The site on this target, a nitroreductase domain-containing protein from the Patescibacteria group, poses a mixed chemical problem. Aliphatic side chains lie among acidic groups, lysines and exposed backbone, so a nanobody has to cover the greasy patches without stranding the polar atoms between them.

Target: MELTDVIKKRKSVRSFQKIDVPNEILEEIIALARTSPSAGAIRGYKAIITKEKIVRIDAPVYLVICANPEAYVSRYGERGKNLYSIQDATIFGAYVQLLLVDGGLASVWIGAFREDKIKNTLNIEKHLKPIAIIALGHSL

Starting nanobody: QLQLVESGGGLVQAGGSLRLSCTASGSDSFHGWFRQGPGKEREFVAYIKDIRGSKYYADSVKGRFTISRDNAKNTLYLQMNSLKSEDTAVYYCAATGPGENTNLVWGKGTRVTVSS

Folding the sequences together gives this model.
């Protein structure tokens, strides 16, 4: 699919078919999205794939995008910790959404959630910060 | 607008082969093959993607099924070998139509019945 078409097609889609999306496809999208710009090429973030319903929107799959702020302290100090970690994770997440559209999938970016609840439900490591949840699947 | 027509289904004995075809009438981006068995939800069979030229298969069909396309004929294929009774389903192809939405367009399906 042409890049311009991907950009035009990307919409916030909140209703999905019950069709499963194999982790293999999502892992390839995640790997390609890691080519996104990163401060010092640190790439201090992680995407966690879950099929457990963790937000109000029903989807067959969720990606939890976590920043690792501590990965930036040694090189960039507080600005790396508080800003660059969020920027890198956010840019990565934007690439993921475009790559989902290129793959014939749809998604929505969810920024409103309780971090502590998400971390407890998914046993997310203490040093990771959930910054977004992407609900995804095949659109209706 | 975009219409998808599946063909090539039929009755086949276990261990046999079939080749399904899906012809698109119009501008499209082929997505893959799906199936719906009796009393089941529609499930993924094979994707075809341009990311790294990758093809993806459900675990239940890996090594037996092959997805391919012929852009000159605007046709998507599913070669099904070593068929099993659990492969009995209506098979659908899917594509994204032109426009700004990522909604899939589905064919009417072609029936595959595998007798044991």
């Amino acid at each position: 699919m042409e890049l311009t078409d991907v950009i035009k097609k990307r919409k916030s889609v909140r209703s999905f078919q019950k069709i499963d999306v194999p982790n293999e496809i999502l892992e390839e999208i995640i790997a390609l999205a890691r080519t996104s710009p990163s401060a010092g090429a640190i790439r201090g973030y992680k995407a966690i794939i879950t099929k457990e319903k963790i937000v109000r929107i029903d989807a067959p799959v969720y990606l939890v995008i976590c920043a690792n702020p501590e990965a930036y302290v040694s090189r960039y100090g507080e600005r790396g910790k508080n800003l660059y970690s969020i920027q890198d994770a956010t840019i990565f997440g934007a690439y993921v959404q475009l790559l989902l559209v290129d793959g014939g999938l749809a998604s929505v970016w969810i920024g409103a959630f309780r971090e502590d609840k998400i971390k407890n439900t998914l046993n997310i490591e203490k040093h990771l910060k959930p910054i977004a949840i992407i609900a995804l699947g095949h659109s209706l | 607008q975009l219409q998808l027509v599946e063909s090539g289904g039929g009755l086949v004995q276990a261990g046999g082969s079939l080749r399904l075809s899906c012809t698109a009438s119009g501008s499209d981006s082929f997505h893959g093959w799906f199936r719906q068995g009796p009393g089941k939800e529609r499930e993924f069979v094979a994707y075809i993607k341009d990311i790294r030229g990758s093809k993806y298969y459900a675990d239940s069909v890996k090594g037996r099924f092959t997805i391919s396309r012929d852009n000159a004929k605007n046709t998507l294929y599913l070669q099904m070998n070593s068929l099993k009774s659990e492969d009995t389903a209506v098979y659908y192809c899917a594509a994204t139509g032109p426009g700004e939405n990522t909604n899939l367009v589905w064919g009417k399906g072609t029936r595959v019945t595998v007798s044991s």

Every structure and outcome here comes from computation, with nothing measured at the bench. Residues are numbered sequentially along each chain, not by an antibody scheme, and belong to the nanobody unless marked as the target's.

## Mutant 1: K49S

K49S makes a poorer predicted binder than the start. K49, at the beginning of CDR2, rests against target G103 and hydrogen-bonds to its backbone. Serine is probably too short to do the same, although the mutant cannot be placed reliably enough to check.

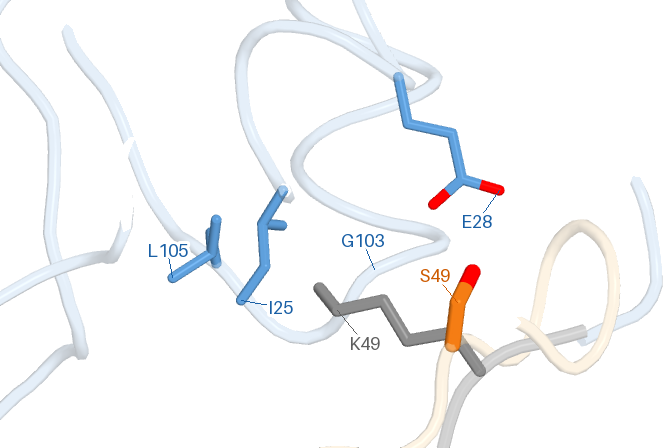
K49S near target E28 and G103, with the old side chain in gray, the new one in orange and target residues in blue. The close-ups each come from a single predicted structure, whose polar contacts are dashed; a bond that most other predictions lack is treated as absent in the text.

## Mutant 2: T96Y and P98I

Together, T96Y and P98I are predicted to be damaging. In CDR3, T96 only grazes target M1 and G104, and P98 grazes target K9. The mutant has no dependable pose; crowding by tyrosine or loss of proline's restraint on the loop could be responsible.

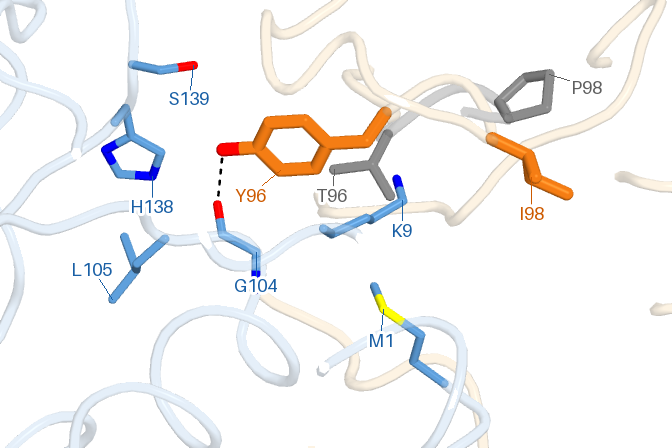
T96Y and P98I with target M1, K9, G104 and H138.

## Mutant 3: T96I and G99E

T96I with G99E also gives a poorer predicted binder, so the start remains the best design so far. The backbone of G99 hydrogen-bonds to target K9, perhaps in a conformation easier for glycine than glutamate. The new geometry is uncertain, and the change at lightly engaged T96 may contribute.

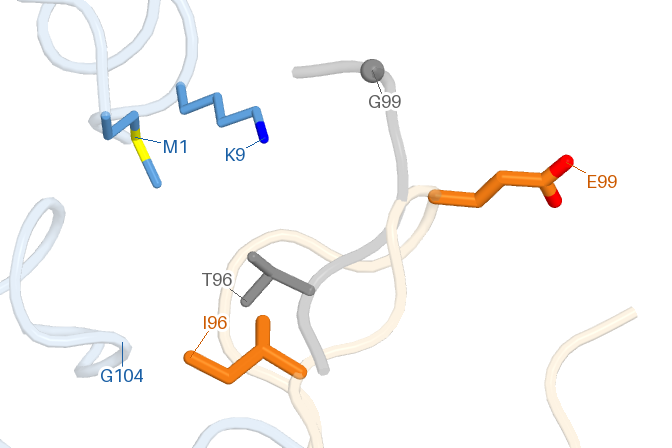
T96I and G99E beside target M1, K9 and G104.

## Mutant 4: D50L and E100R

D50L plus E100R is predicted to be advantageous, and both changes carry forward. D50 hardly reaches target M1, whereas leucine settles against target I25 and G103, and neighboring I51 picks up target I29. Replacing a carboxylate with hydrocarbon plausibly suits this aliphatic patch with acidic surroundings.

R100 keeps the contact with target K8 and adds a hydrogen bond to its backbone. The pair comes out ahead despite losing two salt bridges, from E100 to target K11 and from K62 to target E24.

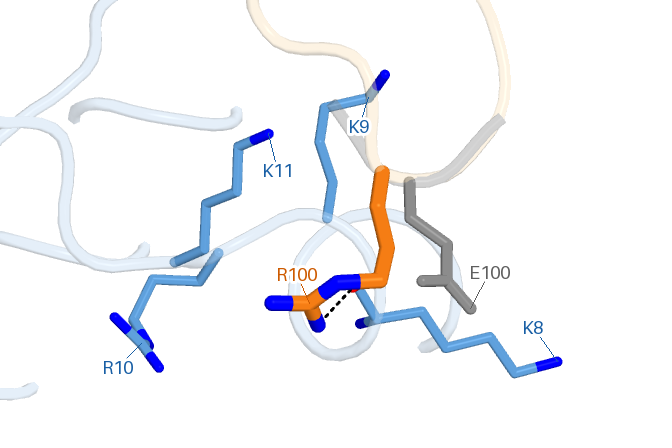
E100R alongside target K8, K9, R10 and K11.

## Mutant 5: Y47N and R100H

Y47N with R100H yields a far poorer predicted binder, whose placement is unresolved. The framework residue Y47 lies against target P22, I25 and H138, hydrogen-bonding to that histidine and the target D20 backbone. Asparagine is unlikely to span all this, and histidine may also forfeit R100's bond to the target K8 backbone.

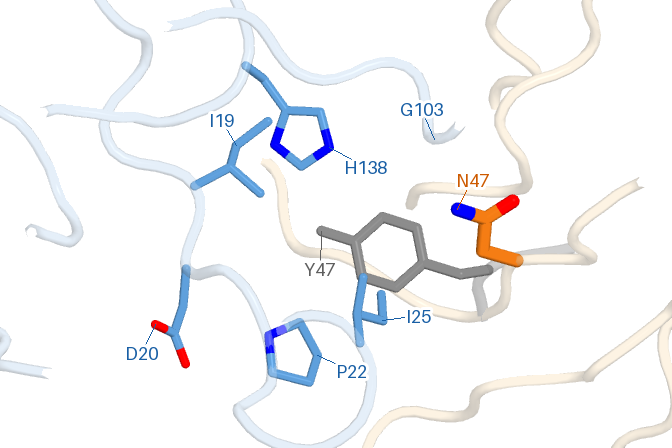
Y47N among target D20, P22, I25 and H138.

## Mutant 6: I51L and L104S

I51L and L104S are predicted to be tolerated, but bring no advantage and are not kept. I51 contacts target E28, I29 and L99, while leucine merely brushes target L32. At position 104, serine trades packing against target H138 for a hydrogen bond to the target G104 backbone. Meanwhile T96 gains target M1 and H31 loses target H138, so gains and losses may cancel.

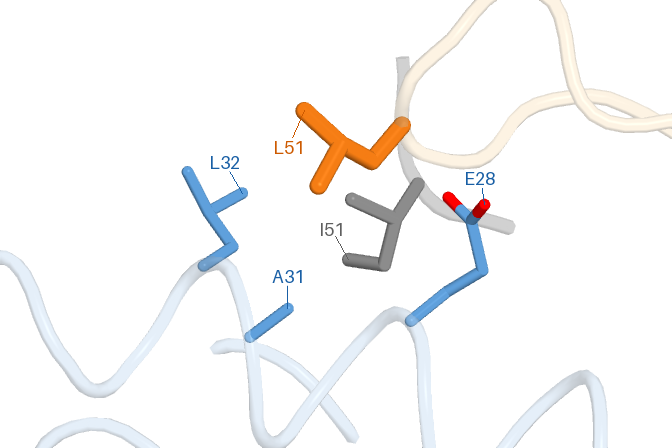
I51L near target E28, A31 and L32, with the old binder laid onto the new pose.

## Mutant 7: K49S and T102L

Combining K49S and T102L produces a far better predicted binder, which becomes the best design so far. In this background K49 only skims target D102, and serine instead hydrogen-bonds to target E28. In CDR3, T102's contact with target K9 gives way to leucine packing against target V101 and G104. Both L104 and W106 gain target Q17, although H31 and G97 each lose a hydrogen bond.

K49S alone was unfavorable in the starting design, where lysine had a backbone hydrogen bond to lose. Either the altered background or the new leucine could explain the reversal.

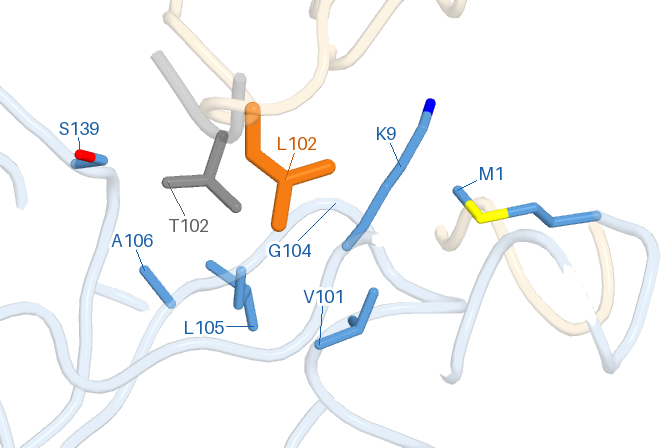
T102L with target K9, V101, G104 and L105.

## Mutant 8: I51A and Y56L

I51A paired with Y56L is predicted to be severely damaging. I51 covers target I29, D102 and G103, and Y56, just beyond the CDR2 turn, leans on target E24. No trustworthy pose emerges, but shrinking both side chains presumably removes packing against the target's helices.

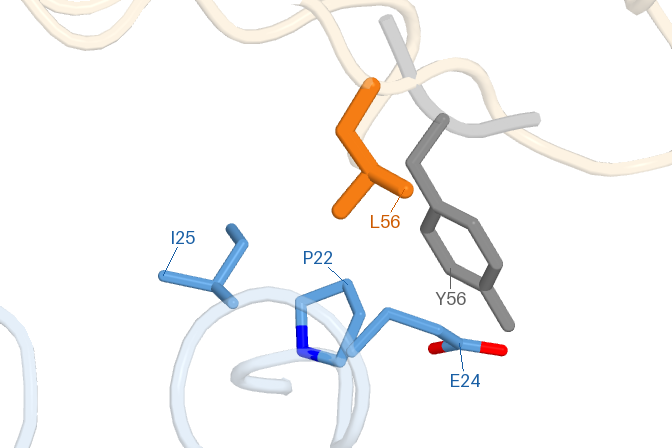
Y56L beside target P22, E24 and I25.

## Mutant 9: H31N and R100W

With H31N and R100W, the nanobody is a much poorer predicted binder. H31 in CDR1 sits against target G104 and H138, whereas R100 now scarcely meets target K9. Losing the imidazole or adding a bulky indole could each hurt, and the modelled complex is too uncertain to distinguish them.

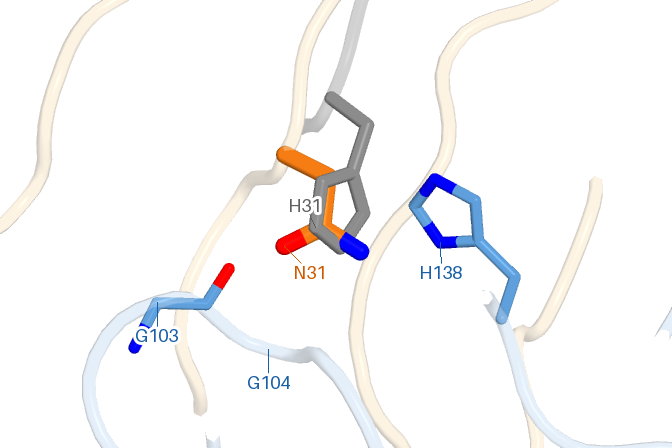
H31N next to target G103, G104 and H138.

## Mutant 10: L50V and N101Y

L50V and N101Y together do heavy damage to predicted binding. L50 rests on target G103, while N101 has no consistent partner. Valine may fall short, or tyrosine may disturb CDR3; without a reliable pose, both ideas are conjecture.

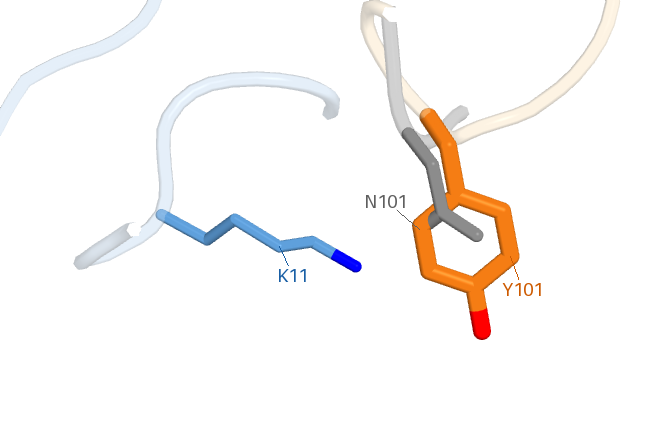
N101Y with target K11.

## Mutant 11: L50I and R52K

L50I with R52K gives a far poorer predicted binder. Isoleucine still meets target G103, but lysine largely gives up R52's packing against target E28. I51 loses target D102 and G103, and L104 loses target Q17, while G97 and L102 gain target K9. Even chemically conservative changes seem able to unseat CDR2.

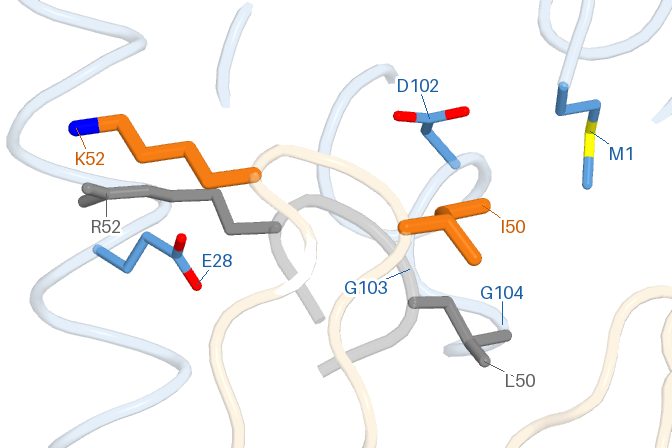
L50I and R52K near target E28, D102 and G103.

## Mutant 12: N103T

N103T is predicted to be advantageous and is carried forward. Asparagine only grazes L140, the target's last residue, whereas threonine packs against it and hydrogen-bonds to its backbone. A methyl and a hydroxyl on one short side chain seem well matched to these two jobs. Elsewhere, R52 gains contact with target L32.

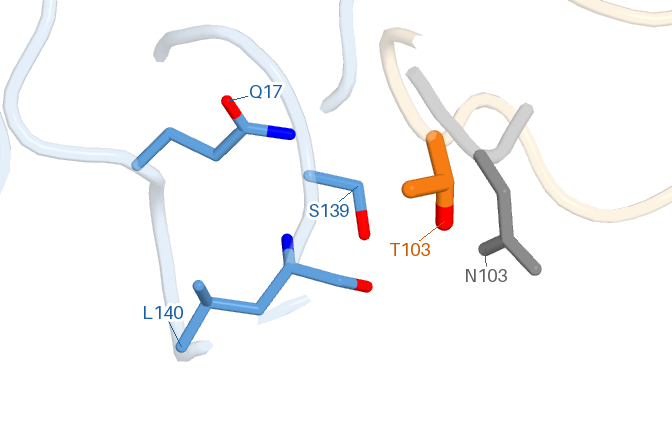
N103T beside target Q17, S139 and L140.

## Mutant 13: Y47L

Y47L alone makes a much poorer predicted binder. Leucine preserves contact with target P22 and I25 but cannot hydrogen-bond to target H138. H31 also loses target G104, and R100 approaches the like charge of target K11. Hydrophobicity alone appears insufficient here, though the contributions of ring and hydroxyl are not separated.

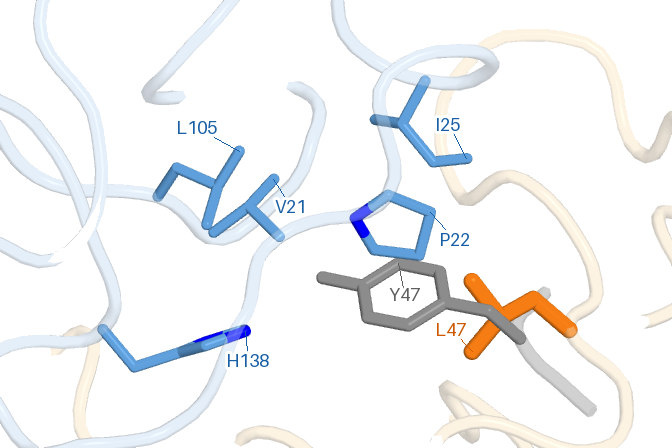
Y47L among target P22, I25 and H138.

## Mutant 14: S49N

S49N is predicted to be strongly damaging. The hydrogen bond switches from target E28 to target D102, and Y47, L50 and I51 lose their packing against target P22, G103 and I29, respectively. New salt bridges, from R52 to target E28 and K62 to target E24, do not compensate. The larger amide probably shifts how the nanobody sits.

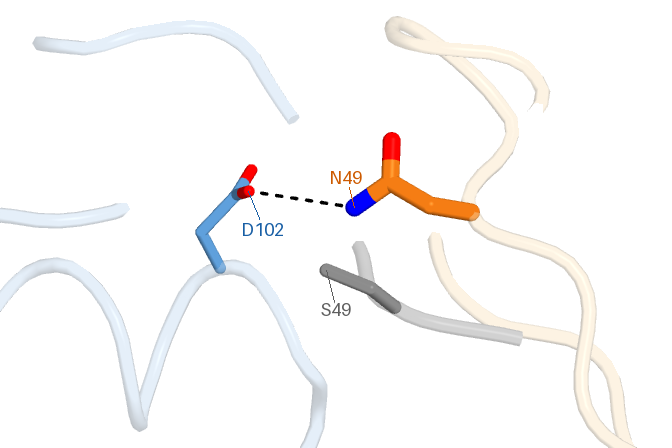
S49N at target D102, with the old binder laid onto the new pose.

## Mutant 15: Y56L and N101R

Y56L plus N101R leaves a far poorer predicted binder. Leucine retains contact with target E24 and I25 but lacks tyrosine's hydrogen bond to target E28, which S54 now engages. Where N101 only brushed target S139 and L140, R101 hydrogen-bonds to both. However, T103 loses its packing against target L140, W106 its bond to target Q17, and R42 its contact with target I19. The new bonds appear not to repay these losses, and either change could be responsible.

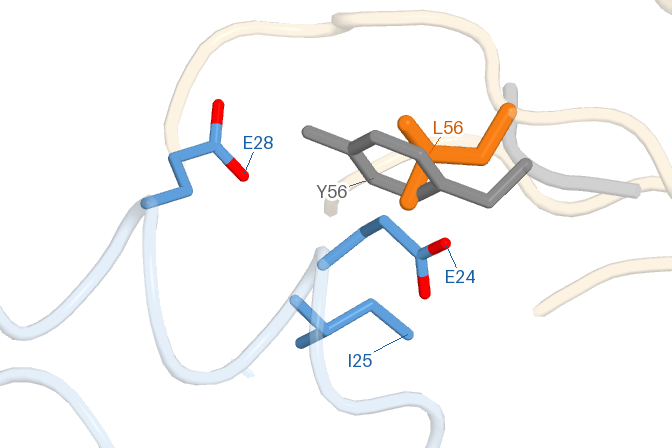
Y56L against target E24, I25 and E28.

## What the target asks of a binder

The best design overall is mutant 12, a far better predicted binder than the start, with an interface modelled at moderate confidence. It carries K49S, D50L, E100R, T102L and N103T.

Final nanobody: QLQLVESGGGLVQAGGSLRLSCTASGSDSFHGWFRQGPGKEREFVAYISLIRGSKYYADSVKGRFTISRDNAKNTLYLQMNSLKSEDTAVYYCAATGPGRNLTLVWGKGTRVTVSS

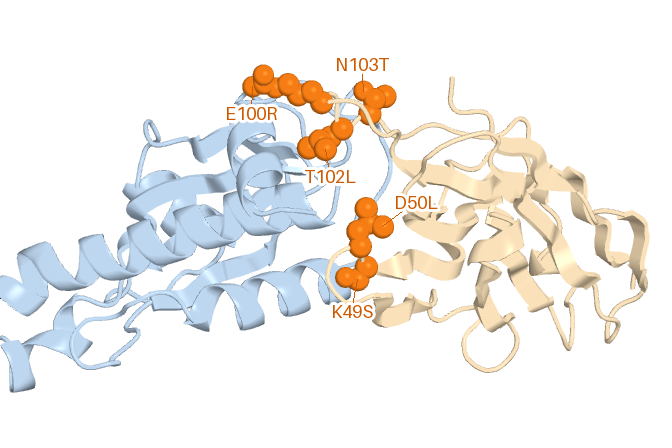
The final complex, with the target in pale blue, the binder in pale orange and side chains that differ from the start as orange spheres.

The predictions favor side chains that pack and hydrogen-bond at once. The clearest cases are Y47, against target P22, I25 and H138, and T103, at target L140. Y56 plays a similar part at target E24, I25 and E28, though it is only tested in paired changes. Within this arrangement, position 49 favors a small hydroxyl directed at target E28.

Around these, the favored designs place aliphatic L50, I51 and L102 over target I29 and the target stretch from V101 to G104. H31 meets target H138, R52 lies along target E28 and L32, and G99 and R100 hydrogen-bond to target K9 and K8. Support for these choices also comes from paired changes. F34, R42, F44 and W106 cover target I19 and P22 but are never varied.

The predictions argue against replacing the tyrosines with smaller residues, putting asparagine at 49, trimming or reshaping the CDR2 side chains, and adding bulk across positions 96 to 99. At this site, they generally favor preserving close packing over gaining salt bridges or hydrogen bonds at its expense.